# Shaping an antibody against a Cro-like repressor

The starting design is an antibody Fv that lies across a largely helical face of its target, a Cro-like repressor DNA-binding protein. All structures and binding effects described here are computed, not measured.

Target: MIKAVININNLKKIRIAKGITQLEAAEAIGISYSLLSKMEAGYRGSSDKTKIKVANFYGKSVGEIFFNKEITNSDNKKLTKIGG

Starting design: VH: EVQLLESGGGLVQPGGSLRLSCAASGFTIGDYRMSWVRQAPGKGLEWVSSISGTLGRPYYADSVKGRFTISRDNSKNTLYLQMNSLRAEDTAVYYCARLRDSPSSDYYGIDVWGQGTTVTVSS VL: QAVLTQPASLSASPGASASLTCTLRSGDDDDGDFIYWYQQKPGSPPQYLLRYDDDYFKQQGSGVPSRFSGSKDASANAGILLISGLQSEDEADYYCMILDGAREVFGGGTKLTVL

Modelled complex:
Amino acid sequence: MIKAVININNLKKIRIAKGITQLEAAEAIGISYSLLSKMEAGYRGSSDKTKIKVANFYGKSVGEIFFNKEITNSDNKKLTKIGG
Amino acid sequence: EVQLLESGGGLVQPGGSLRLSCAASGFTIGDYRMSWVRQAPGKGLEWVSSISGTLGRPYYADSVKGRFTISRDNSKNTLYLQMNSLRAEDTAVYYCARLRDSPSSDYYGIDVWGQGTTVTVSS
Amino acid sequence: QAVLTQPASLSASPGASASLTCTLRSGDDDDGDFIYWYQQKPGSPPQYLLRYDDDYFKQQGSGVPSRFSGSKDASANAGILLISGLQSEDEADYYCMILDGAREVFGGGTKLTVL
Repeated sequence: MIKAVININNLKKIRIAKGITQLEAAEAIGISYSLLSKMEAGYRGSSDKTKIKVANFYGKSVGEIFFNKEITNSDNKKLTKIGG
Repeated sequence: EVQLLESGGGLVQPGGSLRLSCAASGFTIGDYRMSWVRQAPGKGLEWVSSISGTLGRPYYADSVKGRFTISRDNSKNTLYLQMNSLRAEDTAVYYCARLRDSPSSDYYGIDVWGQGTTVTVSS
Repeated sequence: QAVLTQPASLSASPGASASLTCTLRSGDDDDGDFIYWYQQKPGSPPQYLLRYDDDYFKQQGSGVPSRFSGSKDASANAGILLISGLQSEDEADYYCMILDGAREVFGGGTKLTVL
């Protein structure tokens, strides 16, 4: 029996603040679209190796991306510009 | 409402050139991955080329690389496909397509198709 | 590089169910892929039906009847489009697609005949 795993993280917020699409981010990180989609939705964890790739691409720490750390108001404001 | 309208198809001899256009309305073309997908008479769908959303990176199928160039003009909200060195096997209906992959979207596949424009390469 | 294989044709009776298979070959995919399904009627562009990876990662296209559904057969590495309660209007060509890196990879299509 496979138990669903919900991984609460800031990955989607950080990507939206950068203003790029999921496909563009997945390509730049070097992971599949399906993996990034599941990670952002909180349905999938990732290896330490993958977390490092993601952190390097965004220029942020693993803790900031993958563990509930405080996000500044500037990051939240960028989210409203990218709706679509 | 979201619409895509292709134009520029026609009859051309082998070795010739055509430029296809796709006018988009109801959304900002530069926010989405845009694709050209073709269908030869009586055949299936074949991906030709795409340009990524905000970064604007082009991608090509091996069969057209070096001959076709995808581009867009965000000020005109229009996608293009420059087709050079055309061959008989390029004969197809060419569809403009939007992949639902904007920064804030819910990550669907190709959700909008144009009506297509016909390219015939014949001597 | 991934290849999607679909049977060329399938026939089924009105009111019955049809299972349209899409077999993935030679992907580098340890995570599974979203399998996208499209319907195309003669003289018309394709239309999006749904995508499917699992029960938590699926999405129905706008206005697409619930009698269209997706599933997977992991042992065959295949996606399945299930159409229940077949109607004459379901007679069409059906394509599966995956995103393989930057590539949009289509299957060869299945012509569904309802008779």

Numbering runs sequentially along each chain. Binder residues are marked heavy or light, and unmarked residues belong to the target.

CDR-H2 wraps around E24, offering hydrogen bonds from heavy S52, heavy T54 and the loop's backbone, while heavy R57 and heavy Y59 engage E27. In CDR-H3, heavy D101 hydrogen-bonds to T21 and the backbone of Q22 and L23, and heavy P103 rests against I20 and T21. Across the interface, light F34 and light L99 meet Y33, and light F57 covers S37, K38, A41 and Y43. Salt bridges join light D31 to R44 and light D53 to K38.

Each candidate is built from and compared with the template, the best design so far.

## 1. Heavy S52K

Taken on its own, heavy S52K is predicted to disfavor binding strongly. The serine hydrogen-bonds to E24, whereas the lysine variant has no reliable placement on the target. Lysine complements glutamate in charge, but is probably too long for this spot. The template stays.

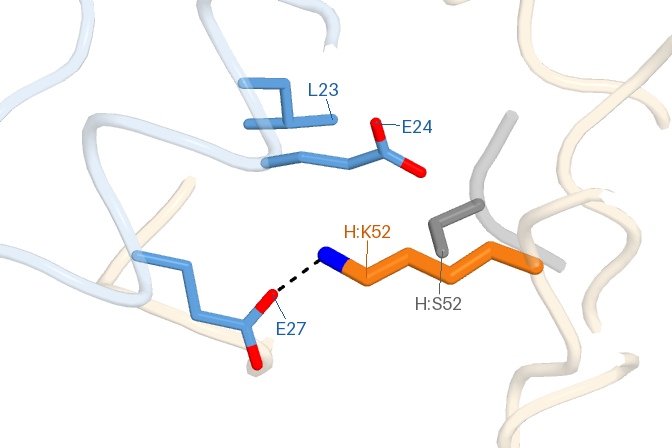
Heavy S52K is shown with the old side chain in gray, the new one in orange, and target L23, E24 and E27 in blue. The close-ups each come from a single predicted structure, whose polar contacts are dashed; the discussion ignores those that don't recur across predictions.

## 2. Heavy Y107Q

When introduced into this binder, heavy Y107Q has little predicted effect on binding. This CDR-H3 tyrosine makes no consistent contact, and glutamine reaches Y33. Meanwhile heavy T54 loses a hydrogen bond to E24, perhaps offsetting the gain. The replacement is not kept.

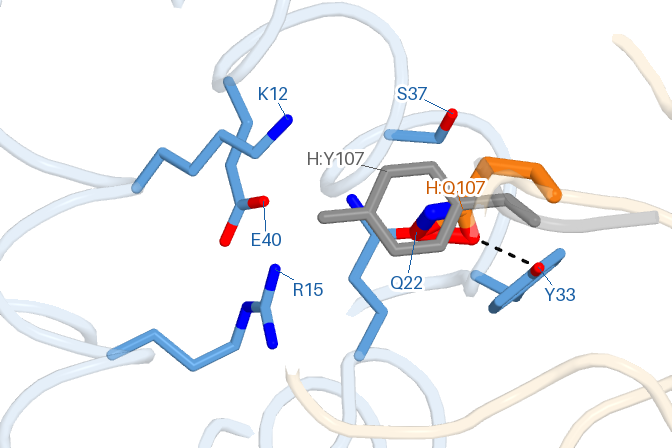
Heavy Y107Q appears with target residues including Q22, Y33 and S37.

## 3. Heavy D101N + Y107W, light G32H + Y36L

Here is how this variant fares: it is predicted to bind worse. No dependable pose emerges, so only the old contacts offer clues. Heavy D101N removes the charge facing the Q22 and L23 backbone, and light G32H adds bulk where glycine bonds to S34. Either could hurt, while the other two positions had little contact to lose. The template stands.

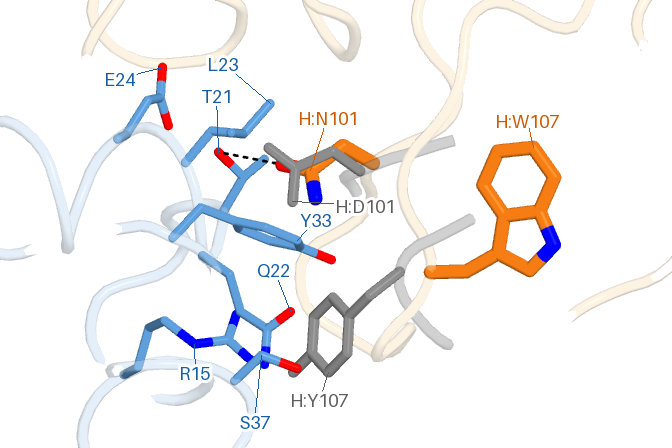
Heavy D101N + Y107W is shown with target residues including T21, Q22, L23 and Y33.

## 4. Heavy R57W + Y59Q + Y108K, light F34T

These replacements are roughly neutral for predicted affinity. Heavy W57 trades the E27 salt bridge for packing against E24 and A28, and heavy Q59 preserves the hydrogen bond to E27. Heavy K108 and light T34 lose touch with Y33, and CDR-H2 sheds some bonding to E24. The new packing may compensate, but nothing is carried forward.

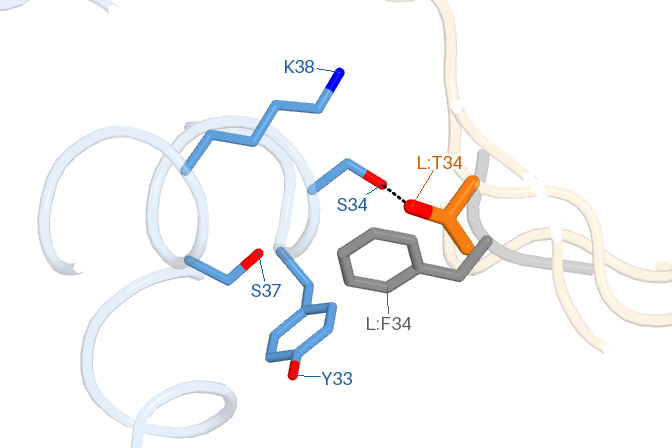
Light F34T is drawn with target Y33, S34, S37 and K38.

## 5. Heavy S52K + D101L, light D31W + F57N

The computed verdict on this combination is strongly unfavorable. It removes side chains that bond to E24, T21 and R44, along with the ring covering A41 and Y43, and no convincing complex remains. Heavy S52K was already very damaging alone, so the cost of the others is unclear. The template is unchanged.

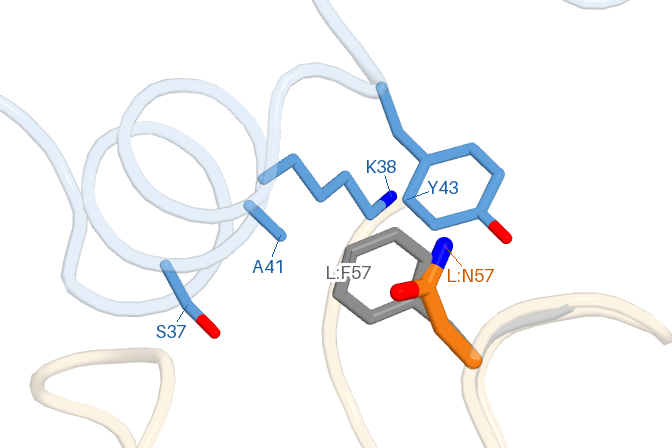
Light F57N is shown by target S37, K38, A41 and Y43, with the variant laid onto the earlier design's pose.

## 6. Heavy Y107W

On its own, heavy Y107W appears binding-neutral in the model. Tryptophan only grazes Y33, hardly more than tyrosine managed, and light F57 slips off S37. A larger ring alone seems to buy little, and it is not retained.

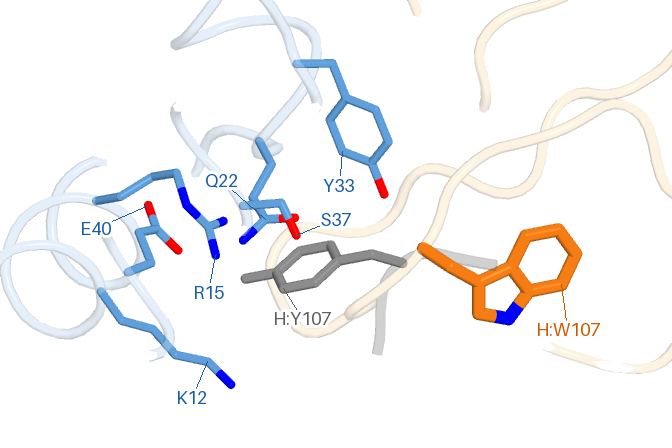
Heavy Y107W appears with target residues including Q22, Y33 and S37.

## 7. Light A102M

Introducing light A102M improves predicted binding. Alanine at this CDR-L3 position has no lasting contact, but methionine reaches L23 and E27. Its flexible, nonpolar chain plausibly fits against both the leucine and the carbon stem of the glutamate. This candidate becomes the template.

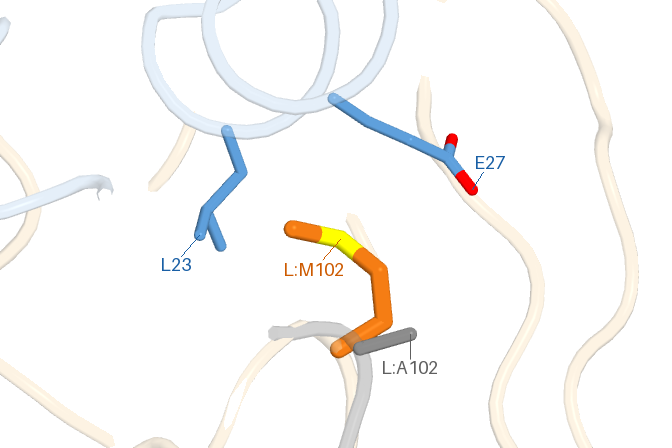
Light A102M is shown with target L23 and E27.

## 8. Light D30L + G32A + Y56T + M102F

As for this variant, it is expected to bind worse. Light F102 loses methionine's packing, light T56 only brushes Y43, and light D31 lets go of R44. Light A32 adds a backbone hydrogen bond to K38, while light L30, like the aspartate before it, has no regular partner. The losses probably outweigh that addition, and the template stays.

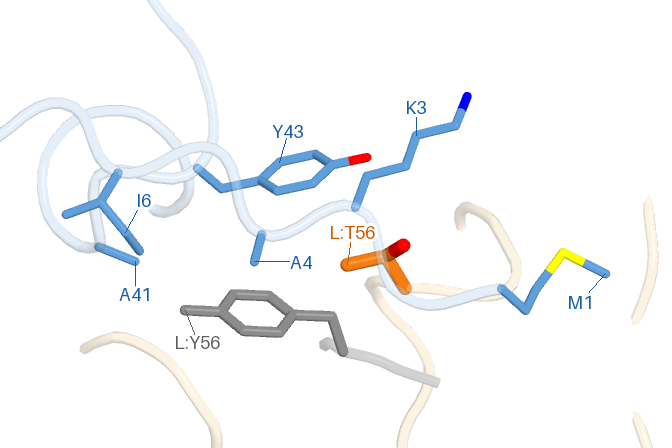
Light Y56T is drawn with target residues including A4, A41 and Y43.

## 9. Heavy S52G + T54F, light Y56V + M102Y

These replacements sharply reduce predicted affinity. Removing the CDR-H2 hydroxyls costs heavy position 52 its hydrogen bond to E24 and heavy position 54 its bond to the G19 backbone. Light V56 still meets Y43, but light Y102 leaves L23 and E27. Neither ring tried there reproduces methionine's contacts, suggesting that shape matters. The candidate is set aside.

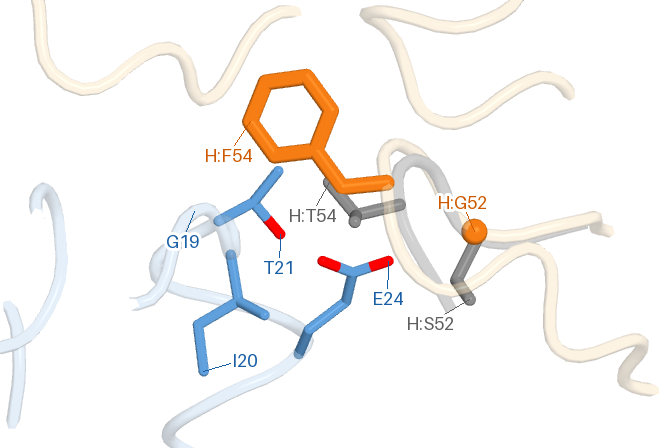
Heavy S52G + T54F is shown with target G19, I20, T21 and E24.

## 10. Heavy S52Y + S102H + P103D, light G32T

The predicted effect of this set on binding is strongly unfavorable. Its pose is too uncertain to interpret. Heavy Y52 may crowd E24, and heavy D103 puts a charge where proline lay against G19, I20 and T21, but neither can be separated from the other replacements. The template holds.

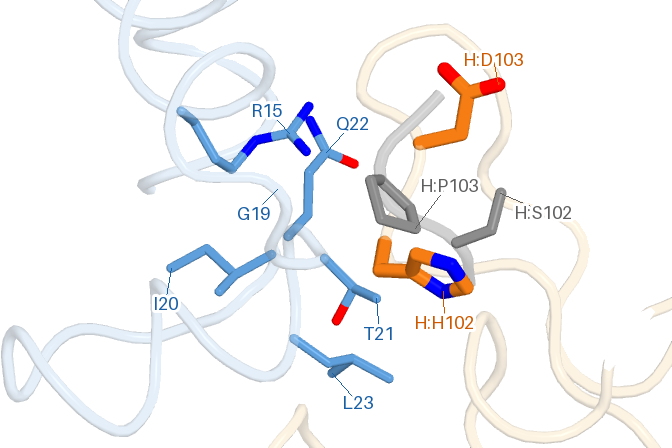
Heavy S102H + P103D appears near target R15, G19, I20 and T21, with the variant laid onto the earlier design's pose.

## 11. Heavy G53A + S102T + P103I + D106P

Taken together, these replacements are predicted to favor binding. Heavy I103 keeps the backbone bond to R15 and exchanges packing against T21 for I16, a natural partner for a branched nonpolar side chain. Heavy A53 retains its backbone bond to E24, and heavy T102 remains peripheral.

Heavy P106 gives up a salt bridge that the template makes with K12, and heavy D101 loses its bond to the L23 backbone. Better packing or a stiffer loop may repay these losses. All four replacements enter the template.

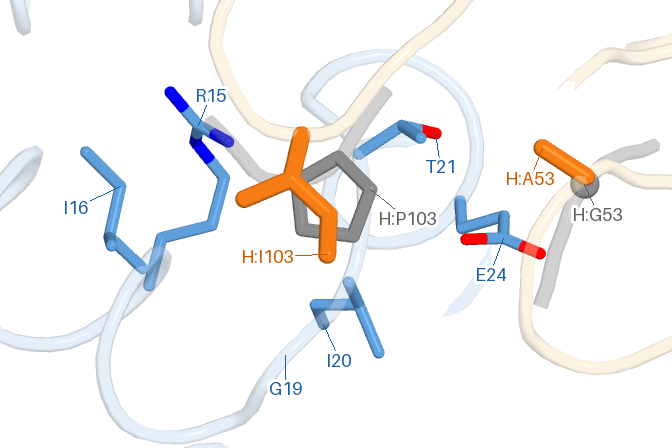
Heavy G53A + P103I is shown with target R15, I16, G19, I20, T21 and E24.

## 12. Heavy D101E + Y107W, light D31N + F34H

When introduced together, these changes impair predicted binding. Heavy E101 bonds to the Q22 and L23 backbone instead of T21, and light H34 gains a hydrogen bond to S37. Heavy Y107 now lies against Y33 in the template, and tryptophan shifts that packing to A41. Light N31 forfeits salt bridges to K38 and R44, a plausible cost at this basic patch. The set is not kept.

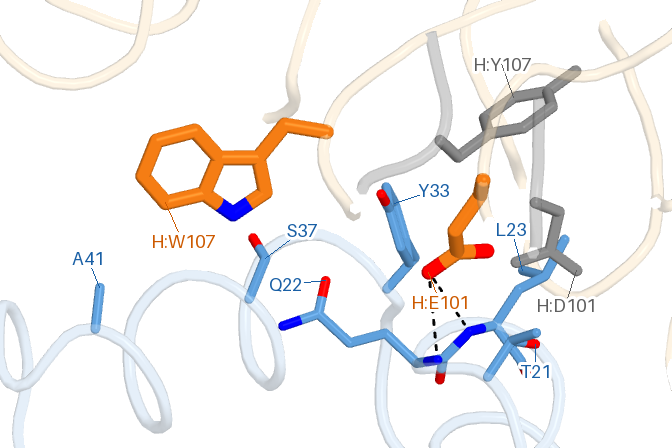
Heavy D101E + Y107W appears with target T21, Q22, L23, Y33, S37 and A41.

## 13. Heavy A53T + G56K + Y107L, light R51F

Here is where this variant lands: it is predicted to bind about the same. Heavy T53 adds packing against T21 and heavy L107 against L23, both keeping their backbone bonds. Heavy K56 and the framework residue light F51 have little or no contact. The added contacts do not explain the flat result, and the template stays.

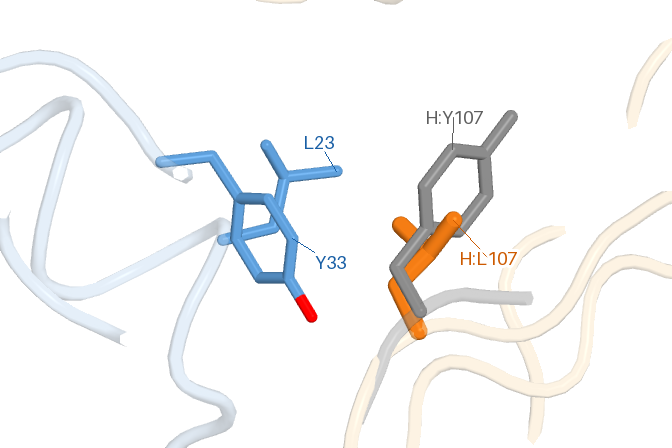
Heavy Y107L is drawn with target L23 and Y33.

## 14. Heavy T54S + T102R, light D31T + F57D

These replacements are about neutral for modelled affinity. Heavy S54 keeps a hydroxyl bonded to G19, and heavy R102 stays marginal. Light T31 loses its salt bridges, light D57 loses most of the ring's packing, and some hydrogen bonds elsewhere disappear. New bonds from light D30 to S32 and light D33 to S34 suggest that CDR-L1 compensates. Nothing is carried forward.

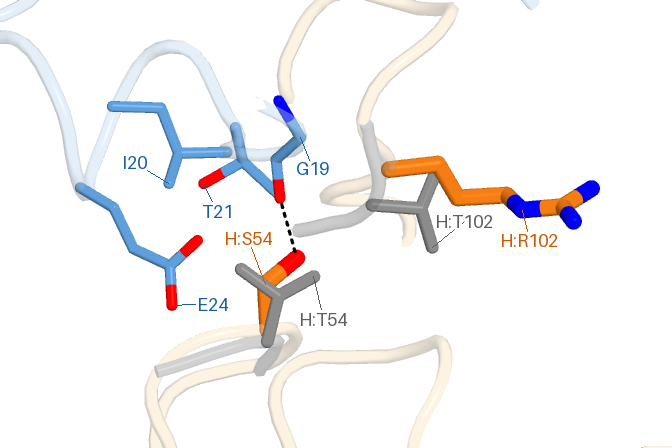
Heavy T54S + T102R is shown with target G19, I20, T21 and E24.

## 15. Heavy R33Q + D101E + S104E + Y107F

The computed call on this combination is favorable. Heavy E101 keeps the T21 hydrogen bond and also reaches the Q22 and L23 backbone, where the exposed amides at the start of a helix should suit a carboxylate. Heavy F107 holds Y33 and adds L23. Heavy Q33 and light L99 draw away from L23, the latter gaining Y33, while heavy E104 only skims K12 and I16.

Heavy D101E also appeared in the poorer candidate 12, so it does not guarantee a gain. The whole set joins the template.

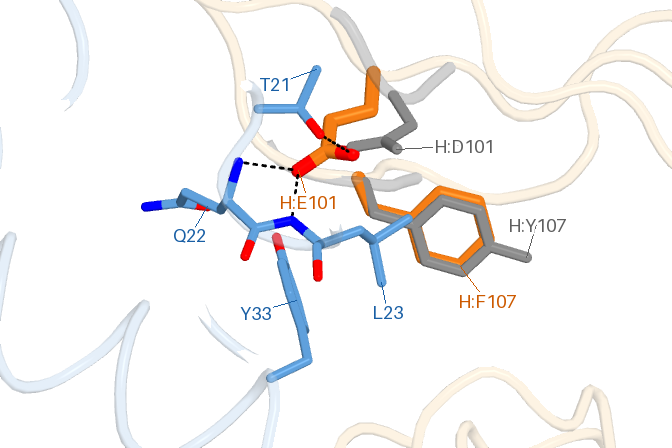
Heavy D101E + Y107F appears with target T21, Q22, L23 and Y33.

## 16. Heavy S52G + I103D + F107L, light Y56F

Taken as a group, these changes are predicted to disfavor binding strongly. Heavy G52 loses the E24 hydrogen bond, and heavy D103 leaves G19 and I20, its backbone bond moving from R15 to K12. Heavy L107 loses L23, and heavy E101 loses its T21 bond and L23 packing. Light F56 still meets Y43. A regained salt bridge from heavy R57 to E27 apparently cannot offset this loosening, and the template stands.

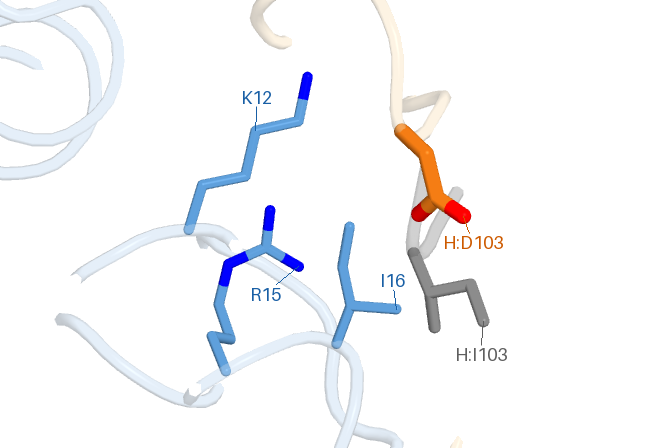
Heavy I103D is shown by target K12, R15 and I16, with the old binder laid onto the new pose.

## 17. Heavy Q33V + T54N, light D31Y + Y56K

Placed in this binder, these replacements weaken predicted binding. Heavy N54 still bonds to E24 but not to G19, and neighboring heavy S52 loses its own E24 bond. Light Y31 leaves K38 and R44, though light D33 picks up a salt bridge to K38. Contacts at heavy position 33 and light position 56 hardly change, making the other two replacements likelier causes. The template stays.

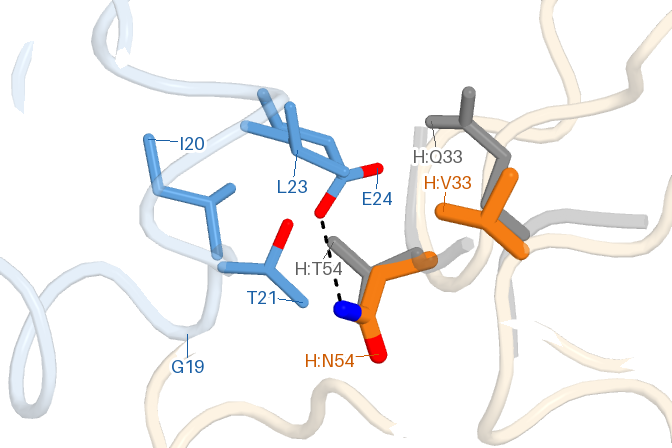
Heavy Q33V + T54N is drawn with target G19, I20, T21, L23 and E24.

## The final design and what the target favors

The best design is candidate 15, with a confidently modelled interface and far better predicted binding than the start. It carries heavy R33Q + G53A + D101E + S102T + P103I + S104E + D106P + Y107F and light A102M.

Final design: VH: EVQLLESGGGLVQPGGSLRLSCAASGFTIGDYQMSWVRQAPGKGLEWVSSISATLGRPYYADSVKGRFTISRDNSKNTLYLQMNSLRAEDTAVYYCARLRETIESPFYGIDVWGQGTTVTVSS VL: QAVLTQPASLSASPGASASLTCTLRSGDDDDGDFIYWYQQKPGSPPQYLLRYDDDYFKQQGSGVPSRFSGSKDASANAGILLISGLQSEDEADYYCMILDGMREVFGGGTKLTVL

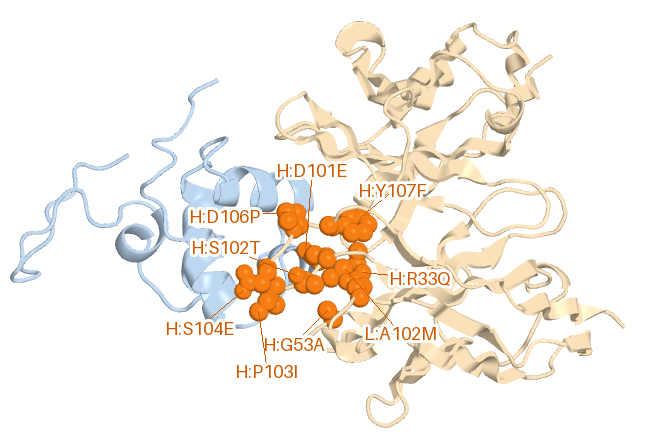
The final complex shows the target in pale blue and the binder in pale orange, with side chains that differ from the start as orange spheres.

The predictions favor small hydroxyl-bearing residues around E24 and G19: serine at heavy 52, and threonine or perhaps serine at heavy 54. They also favor an acid at heavy 101, facing T21 and the Q22 and L23 backbone.

Around these polar anchors they favor well-fitted nonpolar side chains. Methionine at light 102, against L23 and E27, is the only gain shown in isolation. Isoleucine at heavy 103, against I16 and I20, and phenylalanine at heavy 107, against L23 and Y33, have support only within groups. Aromatics at light 34, 56 and 57 cover the surface from Y33 to Y43, and acids at light 31 and 53 face the basic patch of K38 and R44, although this side tolerates some change.

The predictions argue most clearly against replacing heavy S52, since every candidate that enlarges or removes its side chain fares far worse. More tentatively, because these changes always came with others, they discourage an uncharged residue at heavy 101, aspartate at heavy 103, and aromatic rings at light 31 or light 102.